Designing an antibody Fv against a Falseniella ignava glutaredoxin domain

The binder covers parts of two helices and an adjoining loop on a glutaredoxin domain-containing protein from Falseniella ignava. This surface is largely polar, with several glutamines and acidic residues. Structures and effects on binding all come from computation, and none is measured.

Target sequence: MNRLFYSDKCPQTEPFMAQLDQHQIPYEAININESIANLKQFLQYRDQRNEFDAIRQTAVGVPLLIDSSDHLYFDVQQAVEQLA

Starting Fv: VH: DVQLQESGPSLVKPSQTLSLTCSVTGDSVSSISMSWIRKFPGNRLEYMGYVSYGGRTHYNPSLKSRISITRDTSKNQYYLDLNSVTTEDTATYYCANSTGEYWGQGTLVTVSA VL: DIVLTQSPATLSVTPGNSVSLSCRASQSVNIFLHWYQQKSHESPRLLIKYSSKLQSGIPSRFRGRGRGTRFRLSINSVETEDFGMYFCQQNQSLTFTFGGGTKLEIK

Structure prediction before any mutation:
Amino acid sequence: MNRLFYSDKCPQTEPFMAQLDQHQIPYEAININESIANLKQFLQYRDQRNEFDAIRQTAVGVPLLIDSSDHLYFDVQQAVEQLA
Amino acid sequence: DVQLQESGPSLVKPSQTLSLTCSVTGDSVSSISMSWIRKFPGNRLEYMGYVSYGGRTHYNPSLKSRISITRDTSKNQYYLDLNSVTTEDTATYYCANSTGEYWGQGTLVTVSA
Amino acid sequence: DIVLTQSPATLSVTPGNSVSLSCRASQSVNIFLHWYQQKSHESPRLLIKYSSKLQSGIPSRFRGRGRGTRFRLSINSVETEDFGMYFCQQNQSLTFTFGGGTKLEIK
Repeated sequence: MNRLFYSDKCPQTEPFMAQLDQHQIPYEAININESIANLKQFLQYRDQRNEFDAIRQTAVGVPLLIDSSDHLYFDVQQAVEQLA
Repeated sequence: DVQLQESGPSLVKPSQTLSLTCSVTGDSVSSISMSWIRKFPGNRLEYMGYVSYGGRTHYNPSLKSRISITRDTSKNQYYLDLNSVTTEDTATYYCANSTGEYWGQGTLVTVSA
Repeated sequence: DIVLTQSPATLSVTPGNSVSLSCRASQSVNIFLHWYQQKSHESPRLLIKYSSKLQSGIPSRFRGRGRGTRFRLSINSVETEDFGMYFCQQNQSLTFTFGGGTKLEIK
């Protein structure tokens, strides 16, 4: 199951979800603001994965789609290209 | 198999609201984003908008002030309302899933005084 | 809005011959370009999605290619059942757009 880590405070969430929905890509939505447990799941990726190296100092890194093979997608168009 | 069918009036008067229903049946009615598309006389196709299974909507900006797309998941039905119609809204109206694998048969709606 | 321009508007062909239909986008749609067939009094039928993915139940004589702004649909050895309208459609943007169509007719 694909997992979408998002913040309900982030304006980029809506366009990202719309593209996933429009292309019929299923996902579990995980709001990092909803609980500490959700935030900790996200931070394990953010703190350990090299894909965050370019943005770690300047952005939170959400919305983030993670597929069932643990591939990370910050760009929804790339996610659609690979998963649709 | 998933089957889609449009229903509603075939004749609507100018200035009224056009209301259509898309009914979904089949083996597996999983998470579906449903789009409404219309075909004008002369074979021009126009995307009108969609609603996702989660209730998120997107509308063609050309229709933004007049269109509403909603759903009732307990009935597996999706609805189109188009307000303030004119004769230029005469078209065949289709519902389809957003990736285009399933289409209804289409329903012709004529807008005439 | 992303404008899709299809050419030619009408293509006359003798069954058994091959054809190629063109779709050009006003800006890049990456691979998010899809092809439909619509015969008279029928609903559109999805043939190819994402530029080149042939859909289940569609004969292998249909092939799609392209990326960016230029796309083609090829039909090898056209059969009488292939006559009708062909539309391209993009969903790179949330506002889907369709091309004006190519009518494939018997010569």

Numbering runs sequentially along each chain, without an antibody scheme. Binder residues are marked heavy or light, and all others belong to the target. Each candidate is made from the template, the best design so far, and compared with it.

What would you expect light N91S and L94I to do to binding? Probably strengthen it, the prediction says, so both are kept. Light S91 gives up the asparagine's backbone hydrogen bond and packing with target H23. Light I94 retains the leucine's contacts and adds packing on Q22, which also gains a hydrogen bond from heavy Y47. Neither change can be credited alone.

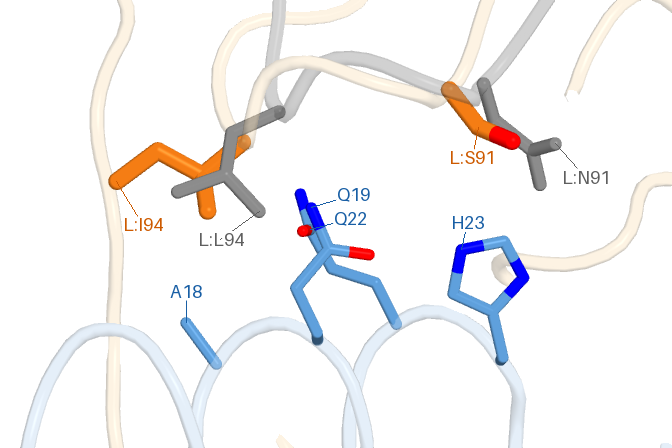
Light L94I and N91S are shown by target A18, Q19, Q22 and H23, with old side chains gray, new ones orange and target residues blue. Only one of the repeated predictions is pictured each time, with dashes for its possible hydrogen bonds; some don't hold up in repeat predictions, and the text doesn't count them.

With heavy S52L and light I31S and I94V, would you call the binder stronger or weaker? Far weaker, as modelled. The old residues rest against target D21, E81 and the A18, Q19 and Q22 patch, respectively. The candidate cannot be placed reliably, so contacts identify no culprit.

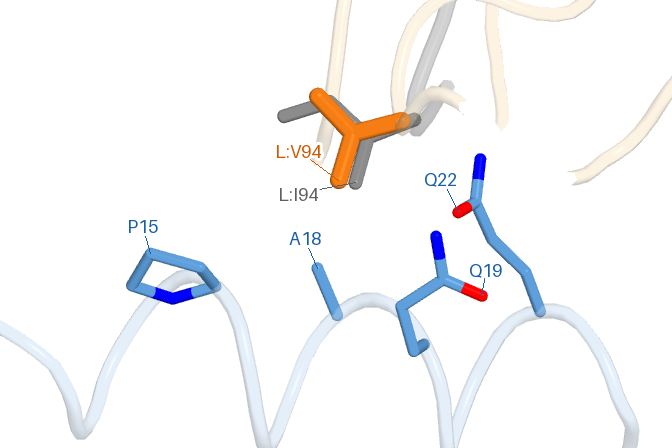
Light I94V is overlaid on the template's pose by target P15, A18, Q19 and Q22.

Should you prioritize heavy M34W with light K53R and Q92Y? Yes, predicted binding rises, and all three join the template. Light R53 hydrogen-bonds to the backbone of target A84, which the lysine only grazes. Light Y92 loses a backbone bond to Q19 but packs against Q77 and makes a backbone bond there. Its ring plausibly gives that glutamine a broader surface to rest on. Heavy position 34 has no stable target contact before or after.

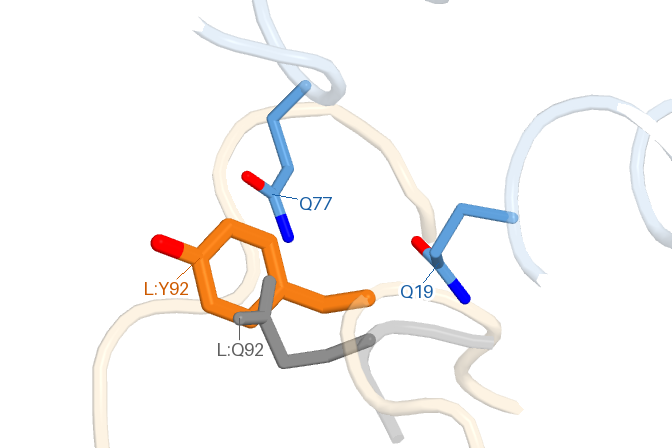
Light Q92Y appears with target Q19 and Q77.

Is the candidate with heavy T99S and light F32L a stronger binder? No, it is predicted to bind about as well, and the template stays. Heavy S99 keeps a hydrogen bond to target Q24 but loses packing on H23 and Q24. Light L32 covers only V80, where phenylalanine also reaches Q77 and E81. A new bond from light S91 to H23 may compensate.

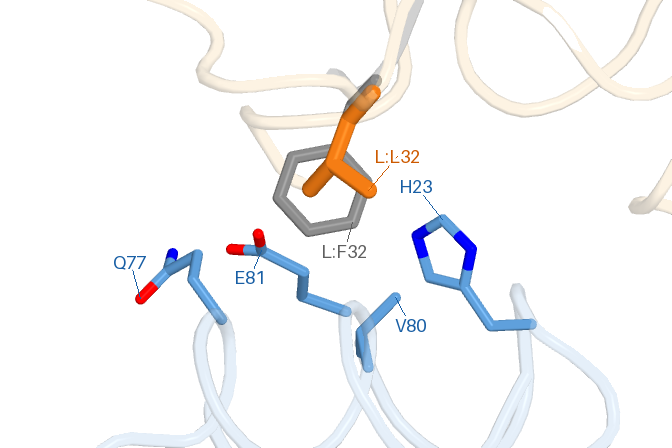
Light F32L is drawn with target H23, Q77, V80 and E81.

Is heavy I32G an improvement over the template? No, it is computed to be on par and is not kept. Glycine loses most of the packing on target Q24, while a hydrogen bond with D21 is lost at heavy S33 and gained at heavy S52. The isoleucine side chain seems dispensable here.

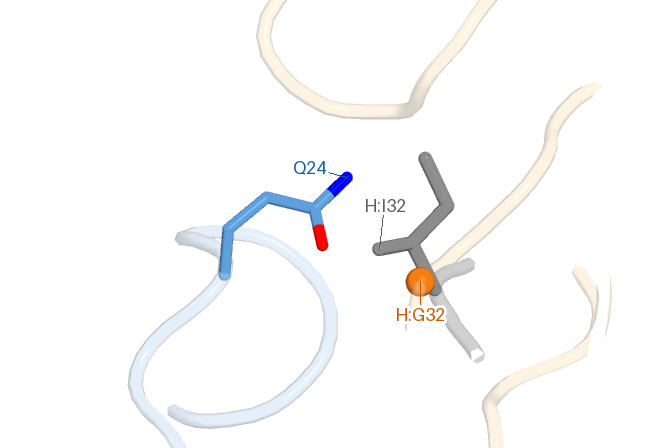
Heavy I32G sits beside target Q24.

What would you expect from heavy S33W and T99Q? Much weaker predicted binding. Tryptophan lies against target D21 without the serine's hydrogen bond to its backbone, and heavy Q99 keeps its packing but loses the bond to Q24. Heavy Y47 also lets go of Q22. The added bulk may crowd this stretch of the target.

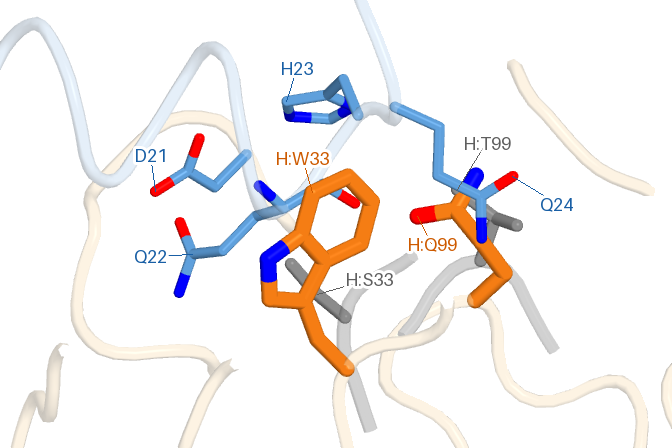
Heavy T99Q and S33W appear with target D21 through Q24.

If light S93G were made, would the binder be stronger or weaker? Weaker, by prediction. The serine hardly reaches target Q19, while glycine makes a backbone hydrogen bond to it, and heavy T99 loses its bond to Q24. That trade explains little, though extra loop flexibility could be a cost.

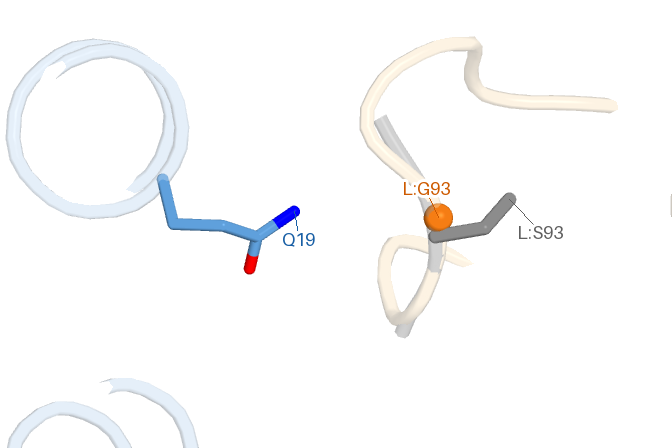
Light S93G is shown near target Q19.

Should you prioritize light I31R and Y50Q? No, modelled binding falls. Despite its charge, light R31 forms no salt bridge with target E81 and loses the isoleucine's packing there. Light Q50 gives up the tyrosine's hydrogen bond to H23 and its close contact with H23 and A84.

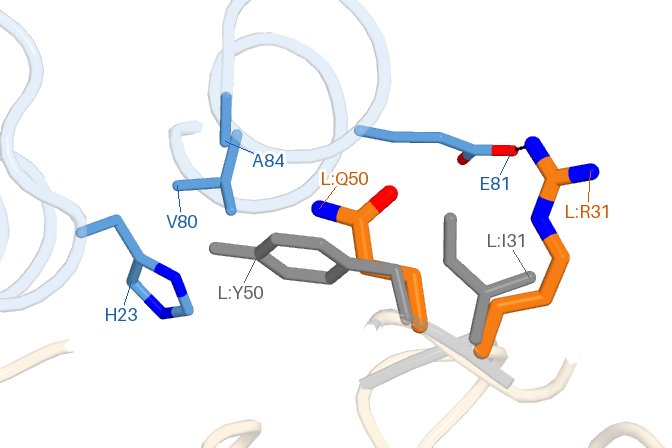
Light Y50Q and I31R are drawn with target H23, V80, E81 and A84.

Is the light S93P candidate a stronger binder? No, it is predicted to be far weaker. Like glycine, proline gains a backbone bond to target Q19, but light Y92 loses its backbone bond to Q77 and heavy T99 its bond to Q24. Since both a flexible and a rigid replacement fare worse, serine may help set the loop's shape.

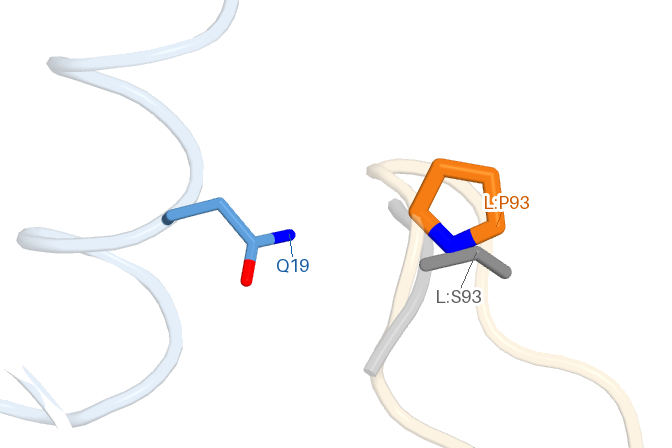
Light S93P appears beside target Q19.

Do heavy S33N and light F96A improve on the template? No, they are a computed step backward. Heavy N33 keeps the hydrogen bond to the backbone of target D21 and adds packing. Light A96 scarcely reaches Q22, which the phenylalanine covers, and heavy Y47 loses its bond there. New hydrogen bonds nearby apparently fail to make up the difference.

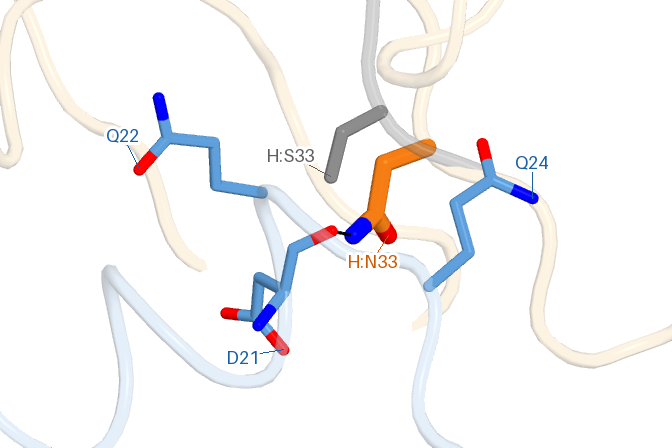
Heavy S33N is drawn with target D21, Q22 and Q24.

What would you expect heavy Y50S and light Y50V to do to binding? Weaken it greatly, according to the prediction. The heavy tyrosine lies against target A18 and Q22, while the light one hydrogen-bonds to H23 and covers H23 and A84. No dependable bound structure emerges, but two small side chains probably cannot fill the space these rings leave.

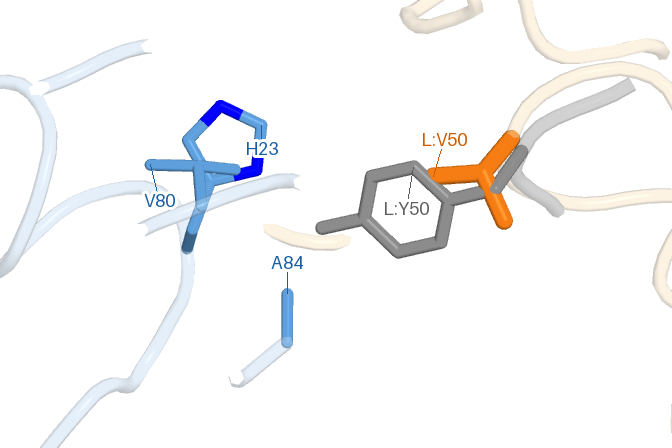
Light Y50V is shown with target H23, V80 and A84.

If heavy R56K accompanies light Y50V instead, is the result stronger or weaker than the template? Far weaker, as modelled, again with an uncertain placement. Heavy R56 rests on target M17, forms a salt bridge with D21 and hydrogen-bonds to Y27, a combination that lysine may not reproduce. Every candidate lacking light Y50 fares worse, though none tests that loss alone.

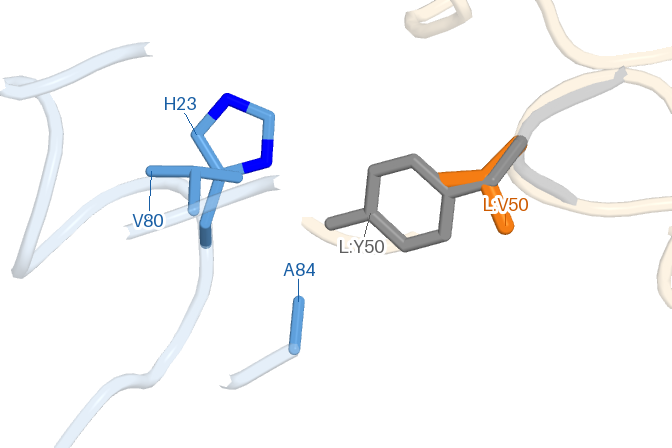
Light Y50V is overlaid on the template's pose by target H23, V80 and A84.

Should you prioritize heavy Y50W? No, predicted binding falls. The larger ring adds target D21 to the tyrosine's contacts with A18 and Q22, and heavy R56 gains a salt bridge to E14. However, hydrogen bonds from heavy Y47 to Q22 and heavy R56 to Y27 disappear, suggesting that the ring displaces its neighbours.

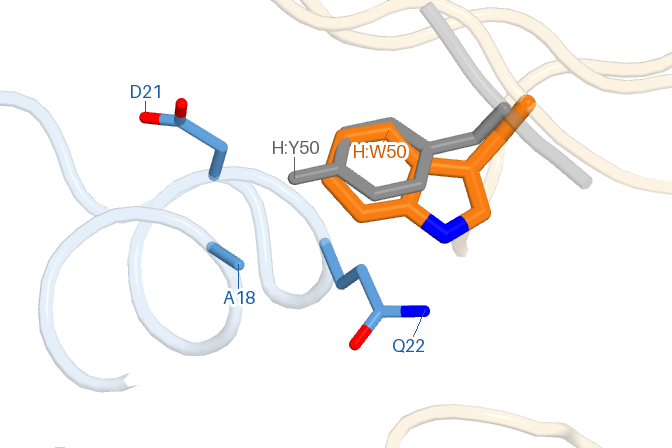
Heavy Y50W appears with target A18, D21 and Q22.

Is the light I94L candidate a stronger binder? Yes, it is predicted to be stronger and becomes the template. The restored leucine keeps the same contacts with target P15, A18, Q19 and Q22, while heavy Y50 gains a hydrogen bond to D21. This hints that light N91S drives the earlier paired gain, although the surrounding sequence now differs.

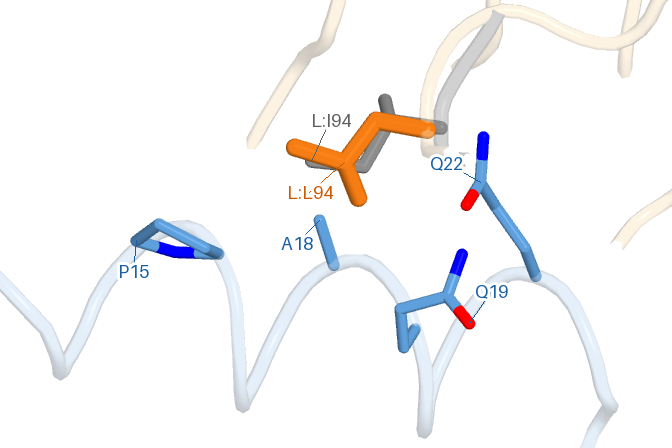
Light I94L is drawn with target P15, A18, Q19 and Q22.

Are heavy S52L and S98F with light N30E an improvement? No, they are a large computed step backward, with no trustworthy bound structure to inspect. The two serines fit against target D21 and Q22, where bulkier residues may clash. Light N30 hydrogen-bonds to E81, which a glutamate could repel.

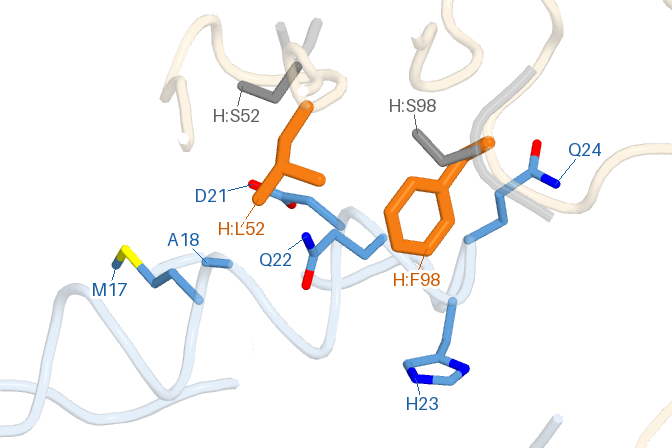
Heavy S98F and S52L are overlaid on the template's pose by target M17, A18 and D21 through Q24.

What would you expect heavy H58Y to do to binding? Probably strengthen it, by prediction, and it is kept. Both side chains only brush target Q22, so the effect seems indirect. Heavy I32 gains a backbone hydrogen bond to Q24 and packing on I25 and P26, while heavy S52 leaves D21, as though the binder settles toward the target's loop.

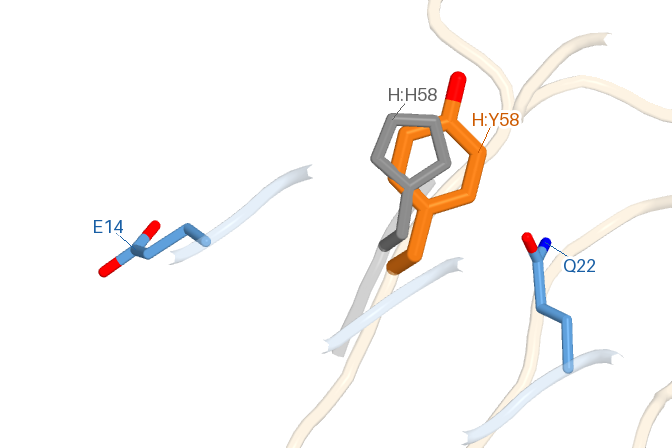
Heavy H58Y is shown with target E14 and Q22.

If light Y92R were made, would you call the binder stronger or weaker? Far weaker, as modelled. The tyrosine lies against target Q77 and hydrogen-bonds to it through both backbone and side chain. Arginine may be unable to match that fit, but the candidate's placement is too uncertain to tell.

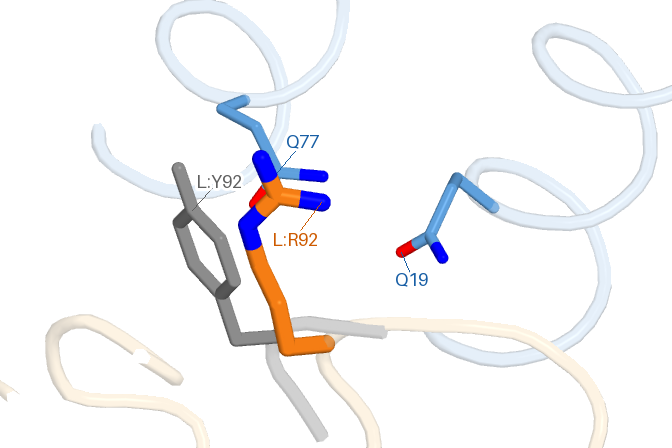
Light Y92R appears with target Q19 and Q77.

Should you prioritize light Y92K? No, predicted binding drops sharply. Lysine still touches target Q77 but loses both hydrogen bonds to it, bonding to Q19 through its backbone instead. Heavy I32 also loses its recently gained loop contacts. Together with the arginine result, this suggests that the site suits a neutral ring better than a flexible, positive side chain.

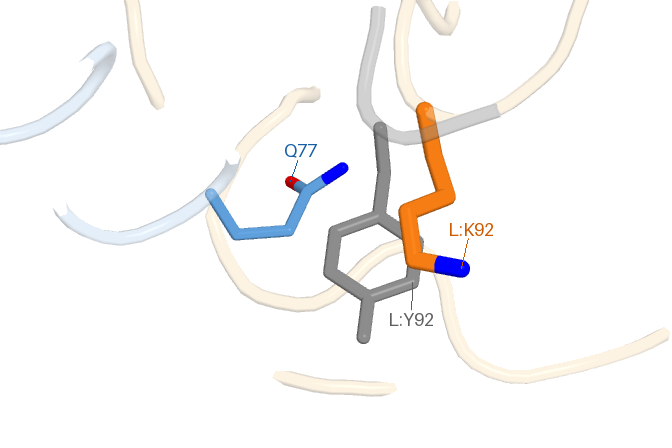
Light Y92K sits beside target Q77.

The best design is the template produced by heavy H58Y. It also carries heavy M34W and light K53R, N91S and Q92Y, and is predicted to bind far better than the start, with a confidently modelled interface.

Final Fv: VH: DVQLQESGPSLVKPSQTLSLTCSVTGDSVSSISWSWIRKFPGNRLEYMGYVSYGGRTYYNPSLKSRISITRDTSKNQYYLDLNSVTTEDTATYYCANSTGEYWGQGTLVTVSA VL: DIVLTQSPATLSVTPGNSVSLSCRASQSVNIFLHWYQQKSHESPRLLIKYSSRLQSGIPSRFRGRGRGTRFRLSINSVETEDFGMYFCQQSYSLTFTFGGGTKLEIK

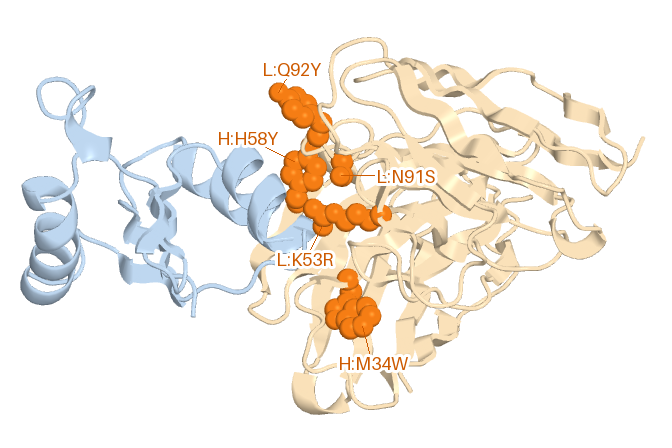
The final complex shows the target in pale blue and the binder in pale orange, with side chains that differ from the start as orange spheres.

The predictions favor aromatic rings and hydrogen bonds around target D21 to Q24 and Q77 to A84. Single changes support tyrosine at light 92 against Q77, tyrosine over tryptophan at heavy 50 against A18, D21 and Q22, tyrosine at heavy 58, serine at light 93 and leucine at light 94 against P15, A18 and Q19. Combined changes point, less firmly, to keeping light Y50 on H23, light F96 on Q22, small residues at heavy 33, 52 and 98 and light 91, and arginines at heavy 56 and light 53 for D21 and the A84 backbone. The predictions disfavor extra bulk around D21 to Q24, positive charge at light 92, glycine or proline at light 93, and loss of the rings that cover Q22 and H23.